# Shaping an antibody against ribosomal protein L7Ae

A lone tryptophan sits near the end of the C-terminal tail of our target, the large-subunit ribosomal protein L7Ae from Bacillota. The site considered here joins that tail to neighboring stretches of helix, strand and loop, and the binder is an antibody Fv. Every structure and binding effect described below comes from computation, not experiment.

Target sequence: MQKVYNIIGLAQRAGKVSSGVMAAKSSIIRRKACLLVMSNDIAANNKETLVSLCEKKGIPFVFLGNKYELGNCVGKAYRVAITINDRKMAEKILQVAKGMGDEANSMGVFEWPK

Starting Fv: VH: QVQLQESGPGLVKPSETLSLTCTVSGFSVSDYNWHWVRQAPGKGLEWLGVIERSGSTNYNTPFTSRLTISVDTSKNQFSLKLSSVTAADTAVYYCARSNYTILDHWGQGTLVTVSS VL: EIVLTQSPDFQSVTPKEKVTITCRASQSVYQQLHWYQQKPDQSPKLLIKHVSILNSGIPSRFSGSGSGTDFTLTINSLEAEDAATYYCQQYKQYPLTFGQGTKLEIK

Predicted starting complex, target first:
Amino acid sequence: MQKVYNIIGLAQRAGKVSSGVMAAKSSIIRRKACLLVMSNDIAANNKETLVSLCEKKGIPFVFLGNKYELGNCVGKAYRVAITINDRKMAEKILQVAKGMGDEANSMGVFEWPK
Amino acid sequence: QVQLQESGPGLVKPSETLSLTCTVSGFSVSDYNWHWVRQAPGKGLEWLGVIERSGSTNYNTPFTSRLTISVDTSKNQFSLKLSSVTAADTAVYYCARSNYTILDHWGQGTLVTVSS
Amino acid sequence: EIVLTQSPDFQSVTPKEKVTITCRASQSVYQQLHWYQQKPDQSPKLLIKHVSILNSGIPSRFSGSGSGTDFTLTINSLEAEDAATYYCQQYKQYPLTFGQGTKLEIK
């Protein structure tokens, strides 16, 4: 888990993160987002909206941690949704998250359509 | 229109290898993950395994020594081989496509009976 | 391996009534669960993805909820065509596993 949070923190410092539900929606719609990251405690209505947008736009998503852990990565008290707006960083996050198959909060939809 | 069609022998003798092919139309077999799921008569669904678009496989624990899933991109097909079958392997076998972990398209299923 | 236990195994139901099917996981799967519908002599069909998101073309009388270990599929005002077997399936980890199924029949 900490490896994934560290990479998200690097993406934030590089200016490659959109954080918050509205910023994530905008990033997905405008095709800036390469990966959506959601907390496991995201509310169902927000999850439904964001997942539907990602499926329409061909953007992968993962569920990680809780809202406080995700917020900490991006310098906020809490966040339920962020996007990673850099393809290489998004690929690295997915690679690490996929390798954590025995952790309860790491599985999700991991692959871009070709 | 997406179509998955299972094909293979409907009858297999005990101790032999069950061999099935799923023919894919409407999509390239190289663009998705491909699953085999079976259902014994009157029973529930049992996941057998997957071959991911990367070529990586993951098999359900009871089948790791007997199951092989493979892809033939030239024929747009993927296949199942299950060795050393017994009557307990009698089932309807389904091929399925997933986008990630969602089995969103299924074949019609083919009954395979293991009997002397 | 994550075992999914559905309840009930079987239910005879009256049209127009509300039906609730439960799925309990042996360990937390967070929100990483799908529901499938299988009508007699047919292949399974994806019904609800990611706990609560209806697949395209699924009527709004179907809904899903839950998280962690406890999940519910609800049919509000059952119709005759809803007679089928329903399966939950977790995708938290390999191996992927299904519940044992819940068969609904019309009275």

Antibody residues carry the prefix H: for the heavy chain or L: for the light, and are numbered sequentially along each chain. Target residues have no prefix. Each candidate is built on, and compared with, the parent sequence, meaning the best design so far. The starting Fv has no reliably predicted position on the target.

Candidate 1. The double swap L:Q32->T/L:K92->Q ranks higher and becomes the parent sequence. The Fv now settles into a defined pose. In CDR-L3, L:Q92 hydrogen-bonds to the backbone of D102 and S106 and rests against S106, while L:T32 in CDR-L1 just grazes N105. A neutral amide suits exposed loop backbone, but the swaps arrive together, so neither gets sole credit.

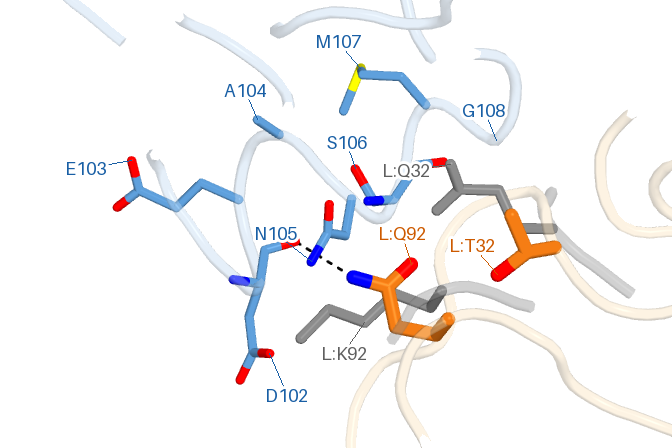
L:Q32->T/L:K92->Q beside target residues D102 to G108, with old side chains in gray, new ones in orange and the target's in blue. Only one of the repeated predictions is pictured each time, with dashes for its possible hydrogen bonds; the text goes by what most predictions agree on, which may be fewer bonds.

Candidate 2. With L:Y30->R/L:I53->W, the design ranks far lower. In the parent sequence, L:Y30 lies against S106, and L:I53 in CDR-L2 nestles against the helix residues K47, E48 and V51. The variant has no dependable pose, and this pair alone cannot show which swap is responsible.

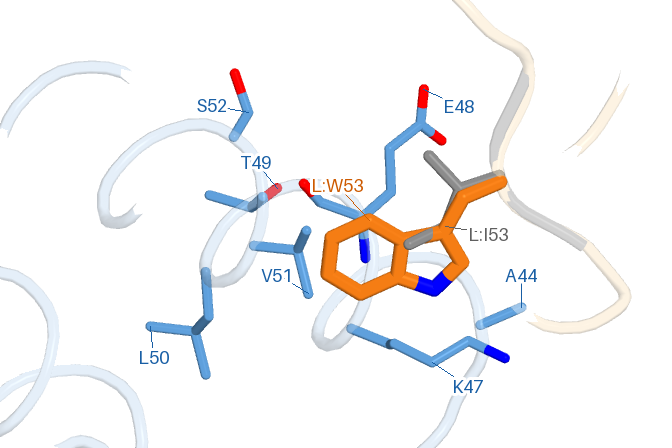
L:I53->W overlaid on the parent pose, near A44, K47, E48 and V51.

Candidate 3. H:R53->F ranks much lower. This CDR-H2 arginine forms a salt bridge with E111 and a hydrogen bond to the backbone of W112, despite the like charge of K114 nearby. Phenylalanine's side chain can make neither bond, which may be why the model no longer places the Fv reliably.

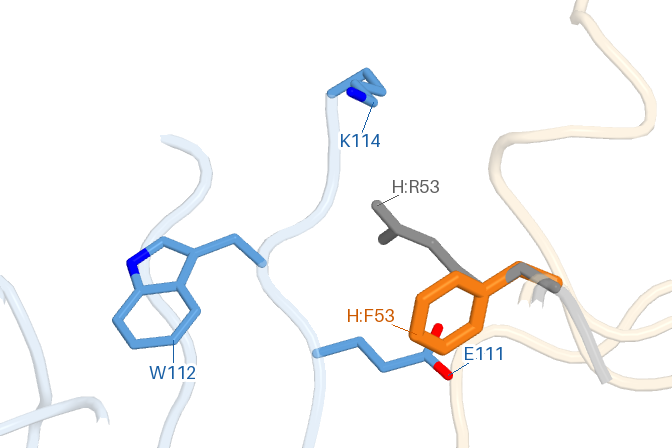
H:R53->F overlaid on the parent pose, with E111, W112 and K114.

Candidate 4. L:Y30->G ranks far higher and is carried forward. The tyrosine's packing against S106 is gone, and glycine only brushes N40, but across the interface H:E52 gains a salt bridge with K98. Removing the ring, or freeing the CDR-L1 backbone, may let the whole Fv sit more comfortably.

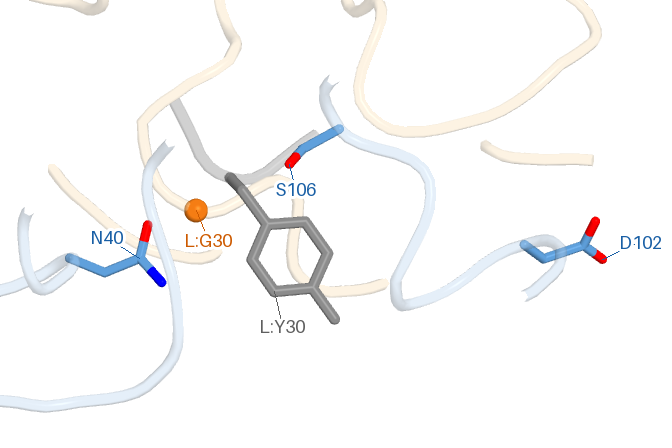
L:Y30->G with N40, D102 and S106.

Candidate 5. L:Q93->R leaves the rank about level, so the parent sequence stays. Glutamine skims D102 and N105, and arginine adds only an equally faint touch on G101. This CDR-L3 position seems too peripheral for the new charge to matter.

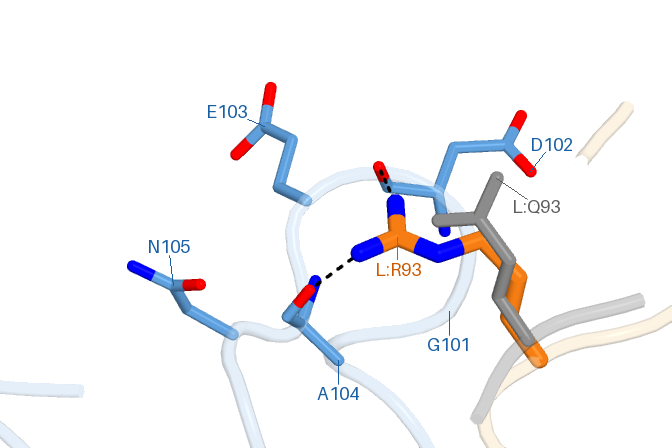
L:Q93->R beside the loop from G101 to N105.

Candidate 6. The swap L:Q31->Y ranks far lower. L:Q31 is a busy CDR-L1 residue: it hydrogen-bonds to N40 through its own backbone, bonds to N40's backbone and to K47, and packs against N40 and F63. With tyrosine there is no trustworthy pose, probably because a bulky ring cannot reproduce the amide's close polar fit.

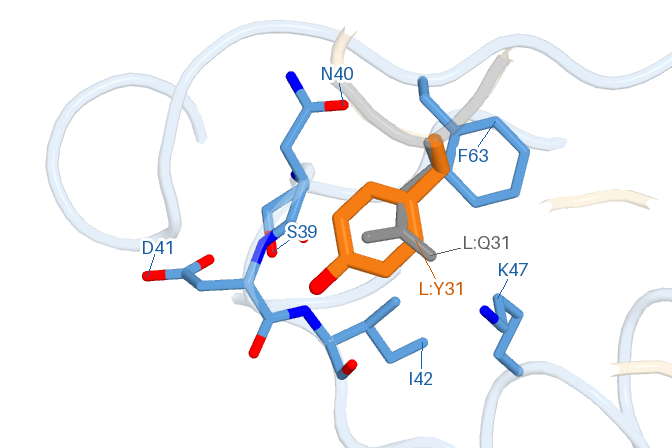
L:Q31->Y overlaid on the parent pose, near N40, K47 and F63.

Candidate 7. L:Q31->F also ranks much lower. Phenylalanine has no side-chain donor or acceptor to offer N40 or K47, and the placement again becomes uncertain. Having the aromatic F63 next door apparently does not make up for the glutamine's hydrogen bonds.

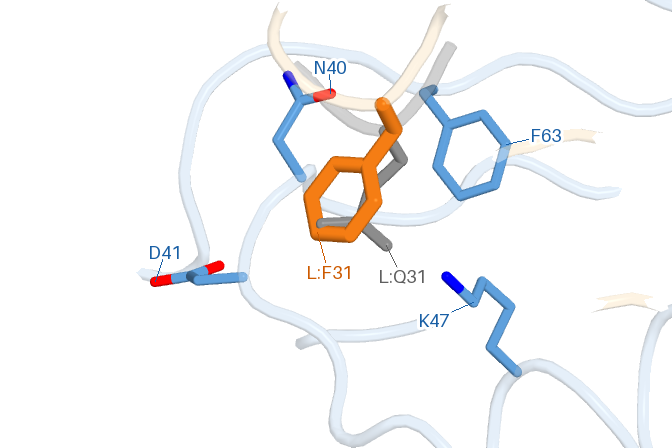
L:Q31->F with N40, D41, K47 and F63.

Candidate 8. L:Q93->K ranks about the same and is not kept. Lysine packs against D102, which glutamine only skims, and L:Y91 picks up contact with S106. Extra contacts do not necessarily improve predicted binding.

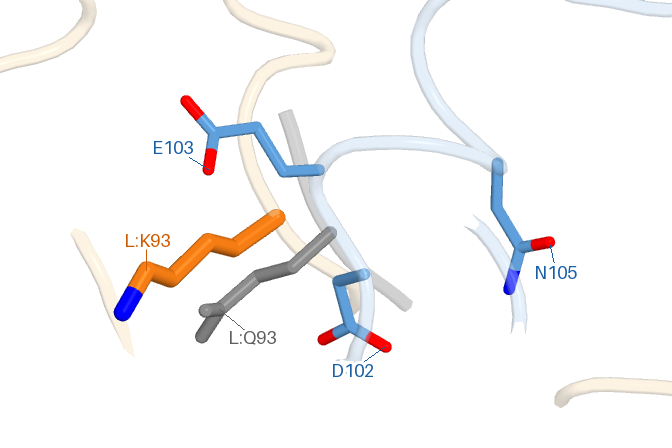
L:Q93->K with D102, E103 and N105.

Candidate 9. Together, L:H50->E/L:Q93->S rank far lower, with no settled pose. L:H50 in CDR-L2 lies against the strand residues F61 and F63, and its backbone hydrogen-bonds to K47. Since L:Q93 makes little contact and tolerates other swaps, a carboxylate facing two phenylalanines is the likelier cause, though it is not tested alone.

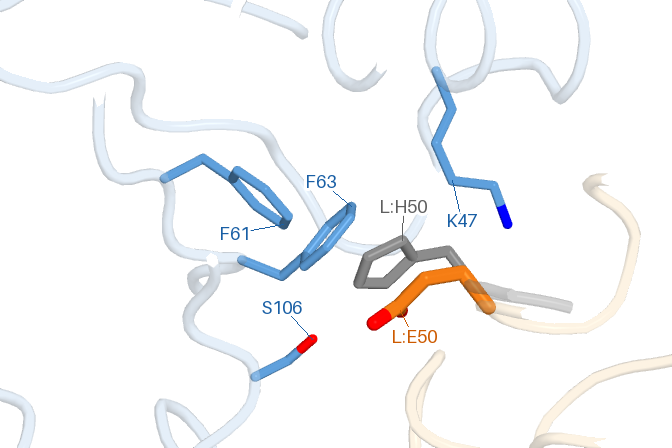
L:H50->E with K47, F61, F63 and S106.

Candidate 10. L:I53->L ranks lower. Leucine meets the same K47, E48 and V51 as isoleucine, but the pose shifts. The contacts alone do not explain the drop, although isoleucine's branching close to the backbone may fit this helix face better.

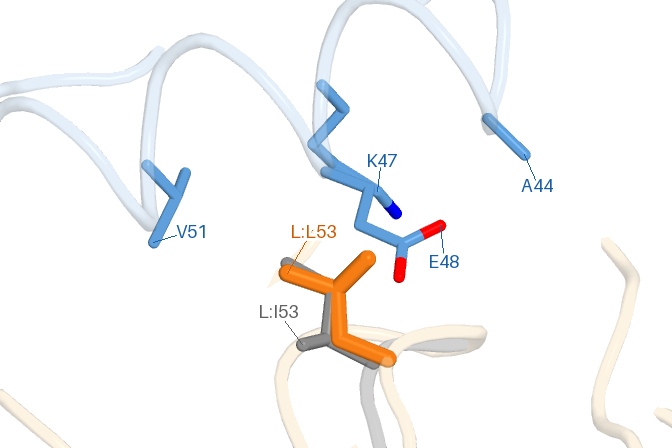
L:I53->L with A44, K47, E48 and V51.

Candidate 11. With H:S54->W in CDR-H2, the rank is much lower. Serine lightly touches K98, whereas tryptophan brushes G108 and F110. Such faint contacts leave the size of the loss unexplained, but the large ring evidently finds no pocket to fill.

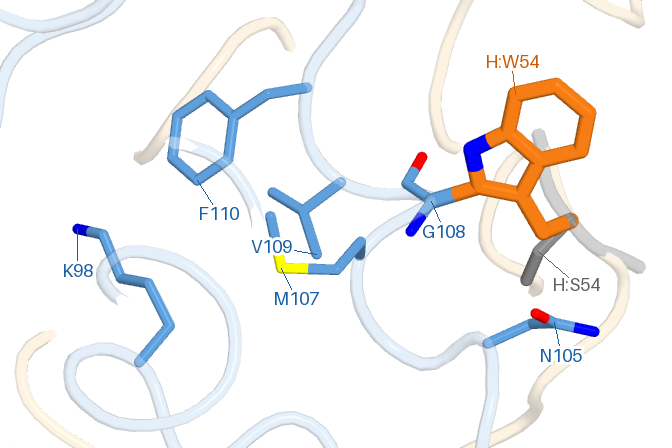
H:S54->W near K98, G108, V109 and F110.

Candidate 12. H:Y32->L makes no real difference to the rank and is set aside. This CDR-H1 position trades a glancing contact with E111 for one with V109, suggesting that the aromatic ring is dispensable in this parent sequence.

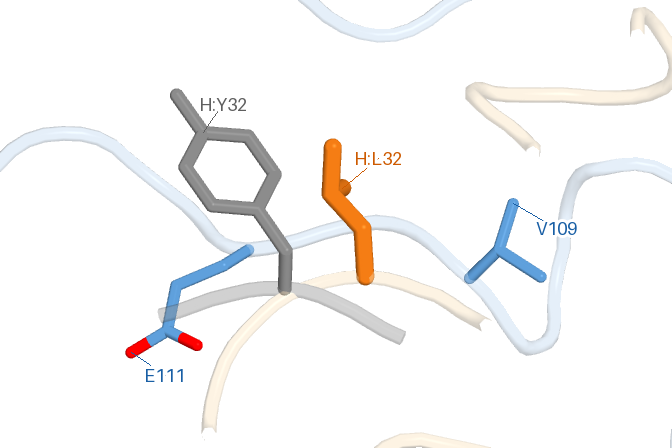
H:Y32->L with V109 and E111.

Candidate 13. H:Y32->D ranks lower. Aspartate loses the light touch on E111 and makes no lasting contact of its own. Given that leucine is tolerated, the trouble may be lost hydrophobic bulk or a negative charge near E111.

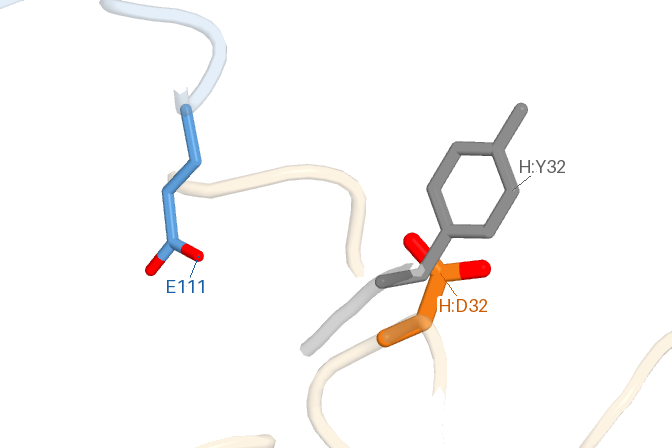
H:Y32->D with E111.

Candidate 14. The pair H:E52->R/L:T32->Q ranks lower. H:E52's salt bridge with K98 gives way to one between H:R52 and E111, and L:Q32 grazes S106, M107 and G108 where threonine has no stable contact. As the pose moves, H:R53 meets P113, H:S54 hydrogen-bonds to E111 and L:Y94 reaches V109. These gains may not repay the loss of the K98 bridge, but the light-chain reversion could also be to blame.

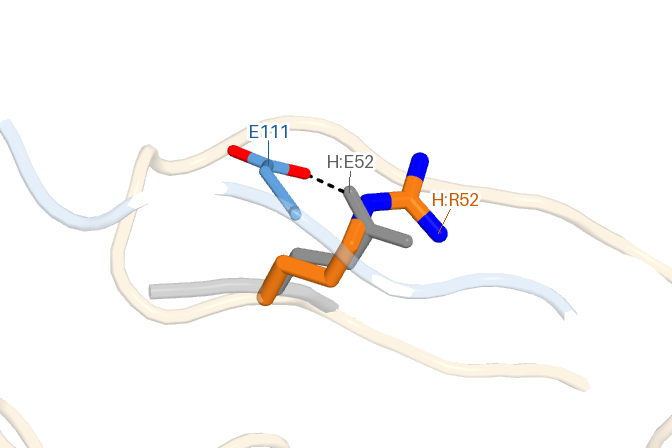
H:E52->R beside E111, with the parent Fv overlaid on the new pose.

Candidate 15. H:T101->N ranks higher and joins the parent sequence. Threonine at this CDR-H3 position hardly reaches S106, while asparagine hydrogen-bonds to the backbone of V109 and uses its own backbone to bond with E111. The pose adjusts, giving H:Y100 a hydrogen bond to the backbone of C54 and bringing L:Y94 against V109. The longer amide side chain plausibly helps fasten CDR-H3 to the target's tail.

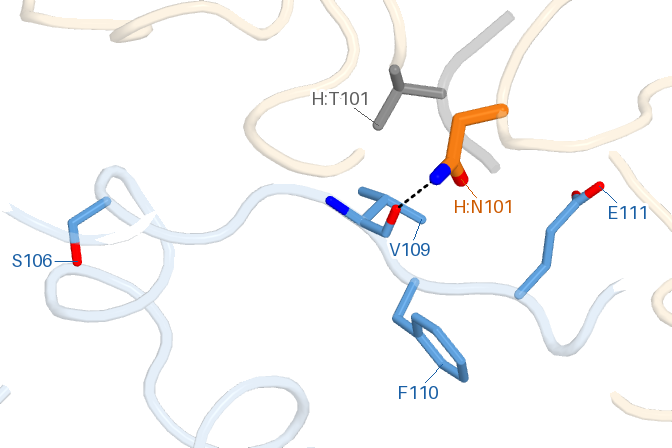
H:T101->N with S106, V109, F110 and E111.

Candidate 16. H:Y100->W/L:Q31->W ranks far lower. H:Y100 hydrogen-bonds to the backbone of C54 and I59 while lying among E55, I59, F61 and P113; tryptophan instead leans on P60, M107 and F110. L:W31 keeps only the contact with F63. In the shifted pose, H:I102, L:K49 and L:H50 gain contacts with E55, but L:H50 leaves F63 and L:I53 leaves K47. Both swaps sacrifice hydrogen bonds, so both may contribute.

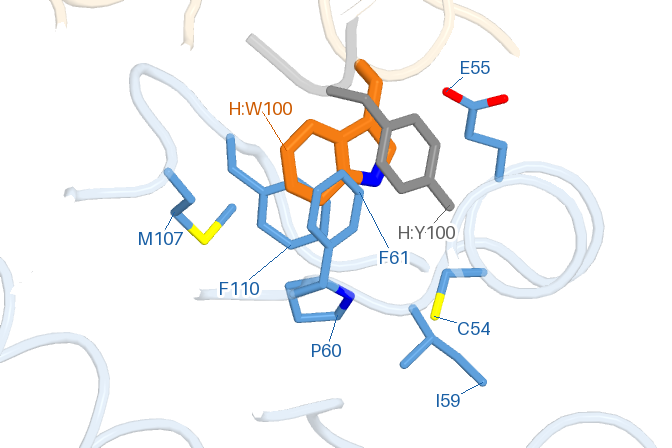
H:Y100->W near C54, I59, P60, F61, M107 and F110.

Candidate 17. On its own, L:I53->W ranks much lower. Isoleucine's fit against K47, E48 and V51 is lost, and no convincing pose replaces it. Taken with the leucine result, this suggests that the helix face selects for a particular compact shape as well as hydrophobicity.

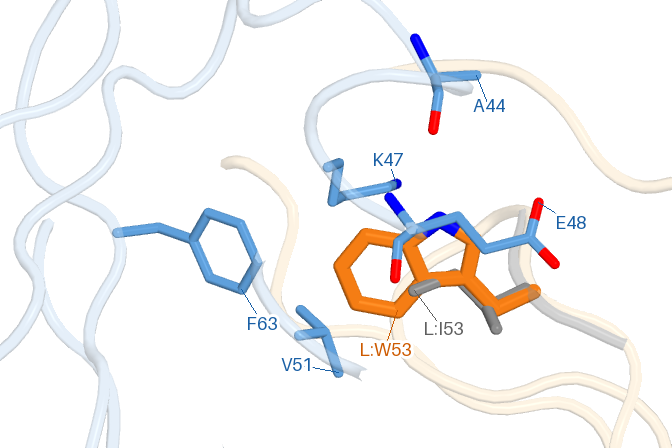
L:I53->W overlaid on the parent pose, near K47, E48, V51 and F63.

Candidate 18. The rank holds roughly steady with L:V29->H/L:H50->Y, and neither swap is kept. Neither L:V29 nor L:H29 makes sustained contact with the target. L:Y50 preserves histidine's packing against F61 and F63 and its backbone bond to K47, so either ring appears to serve.

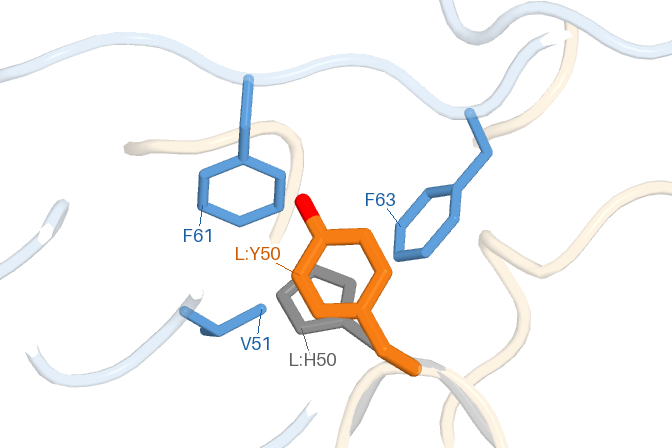
L:H50->Y with V51, F61 and F63.

The best design overall is candidate 15, which carries L:Y30->G/L:Q32->T/L:K92->Q/H:T101->N. It ranks far higher than the start, and its interface is predicted with confidence.

Final Fv: VH: QVQLQESGPGLVKPSETLSLTCTVSGFSVSDYNWHWVRQAPGKGLEWLGVIERSGSTNYNTPFTSRLTISVDTSKNQFSLKLSSVTAADTAVYYCARSNYNILDHWGQGTLVTVSS VL: EIVLTQSPDFQSVTPKEKVTITCRASQSVGQTLHWYQQKPDQSPKLLIKHVSILNSGIPSRFSGSGSGTDFTLTINSLEAEDAATYYCQQYQQYPLTFGQGTKLEIK

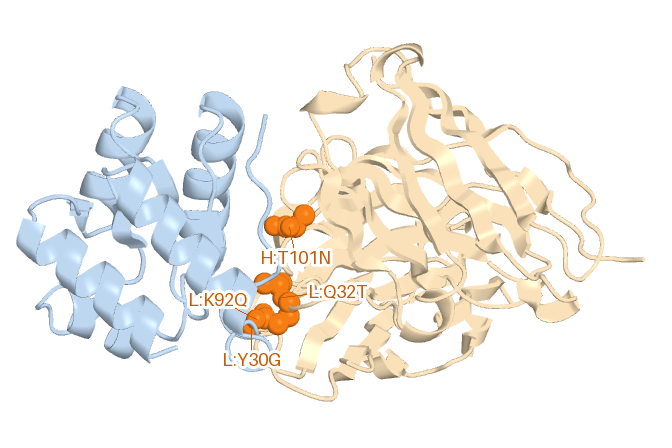
The whole final complex, with the target in pale blue, the Fv in pale orange and side chains that differ from the start as orange spheres.

Along the target's tail, the predictions favor neutral amides that hydrogen-bond to exposed backbone: H:N101 with V109, and L:Q92 with N105. The backbones of L:Y91 and L:Q92 also bond to V109. Charged partners complete the arrangement, with H:E52 facing K98, H:D31 facing K114 and L:K49 facing E55, while H:R53 bonds to the backbone of W112.

Around the helix and strand, the predictions favor glutamine at L:31 for N40 and K47, a histidine or tyrosine ring at L:50 over F61 and F63, and isoleucine at L:53. Tyrosine at H:100 combines packing with hydrogen bonds to the target's backbone, and glycine is strongly preferred to tyrosine at L:30.

The changes to avoid, by these predictions, are large aromatics at L:31, L:53, H:53 and H:54, aspartate at H:32, and probably glutamate at L:50. Adding positive charge at L:93 brings no clear gain. Across this site, modelled binding appears to gain more from well-placed hydrogen bonds and a close fit than from added bulk.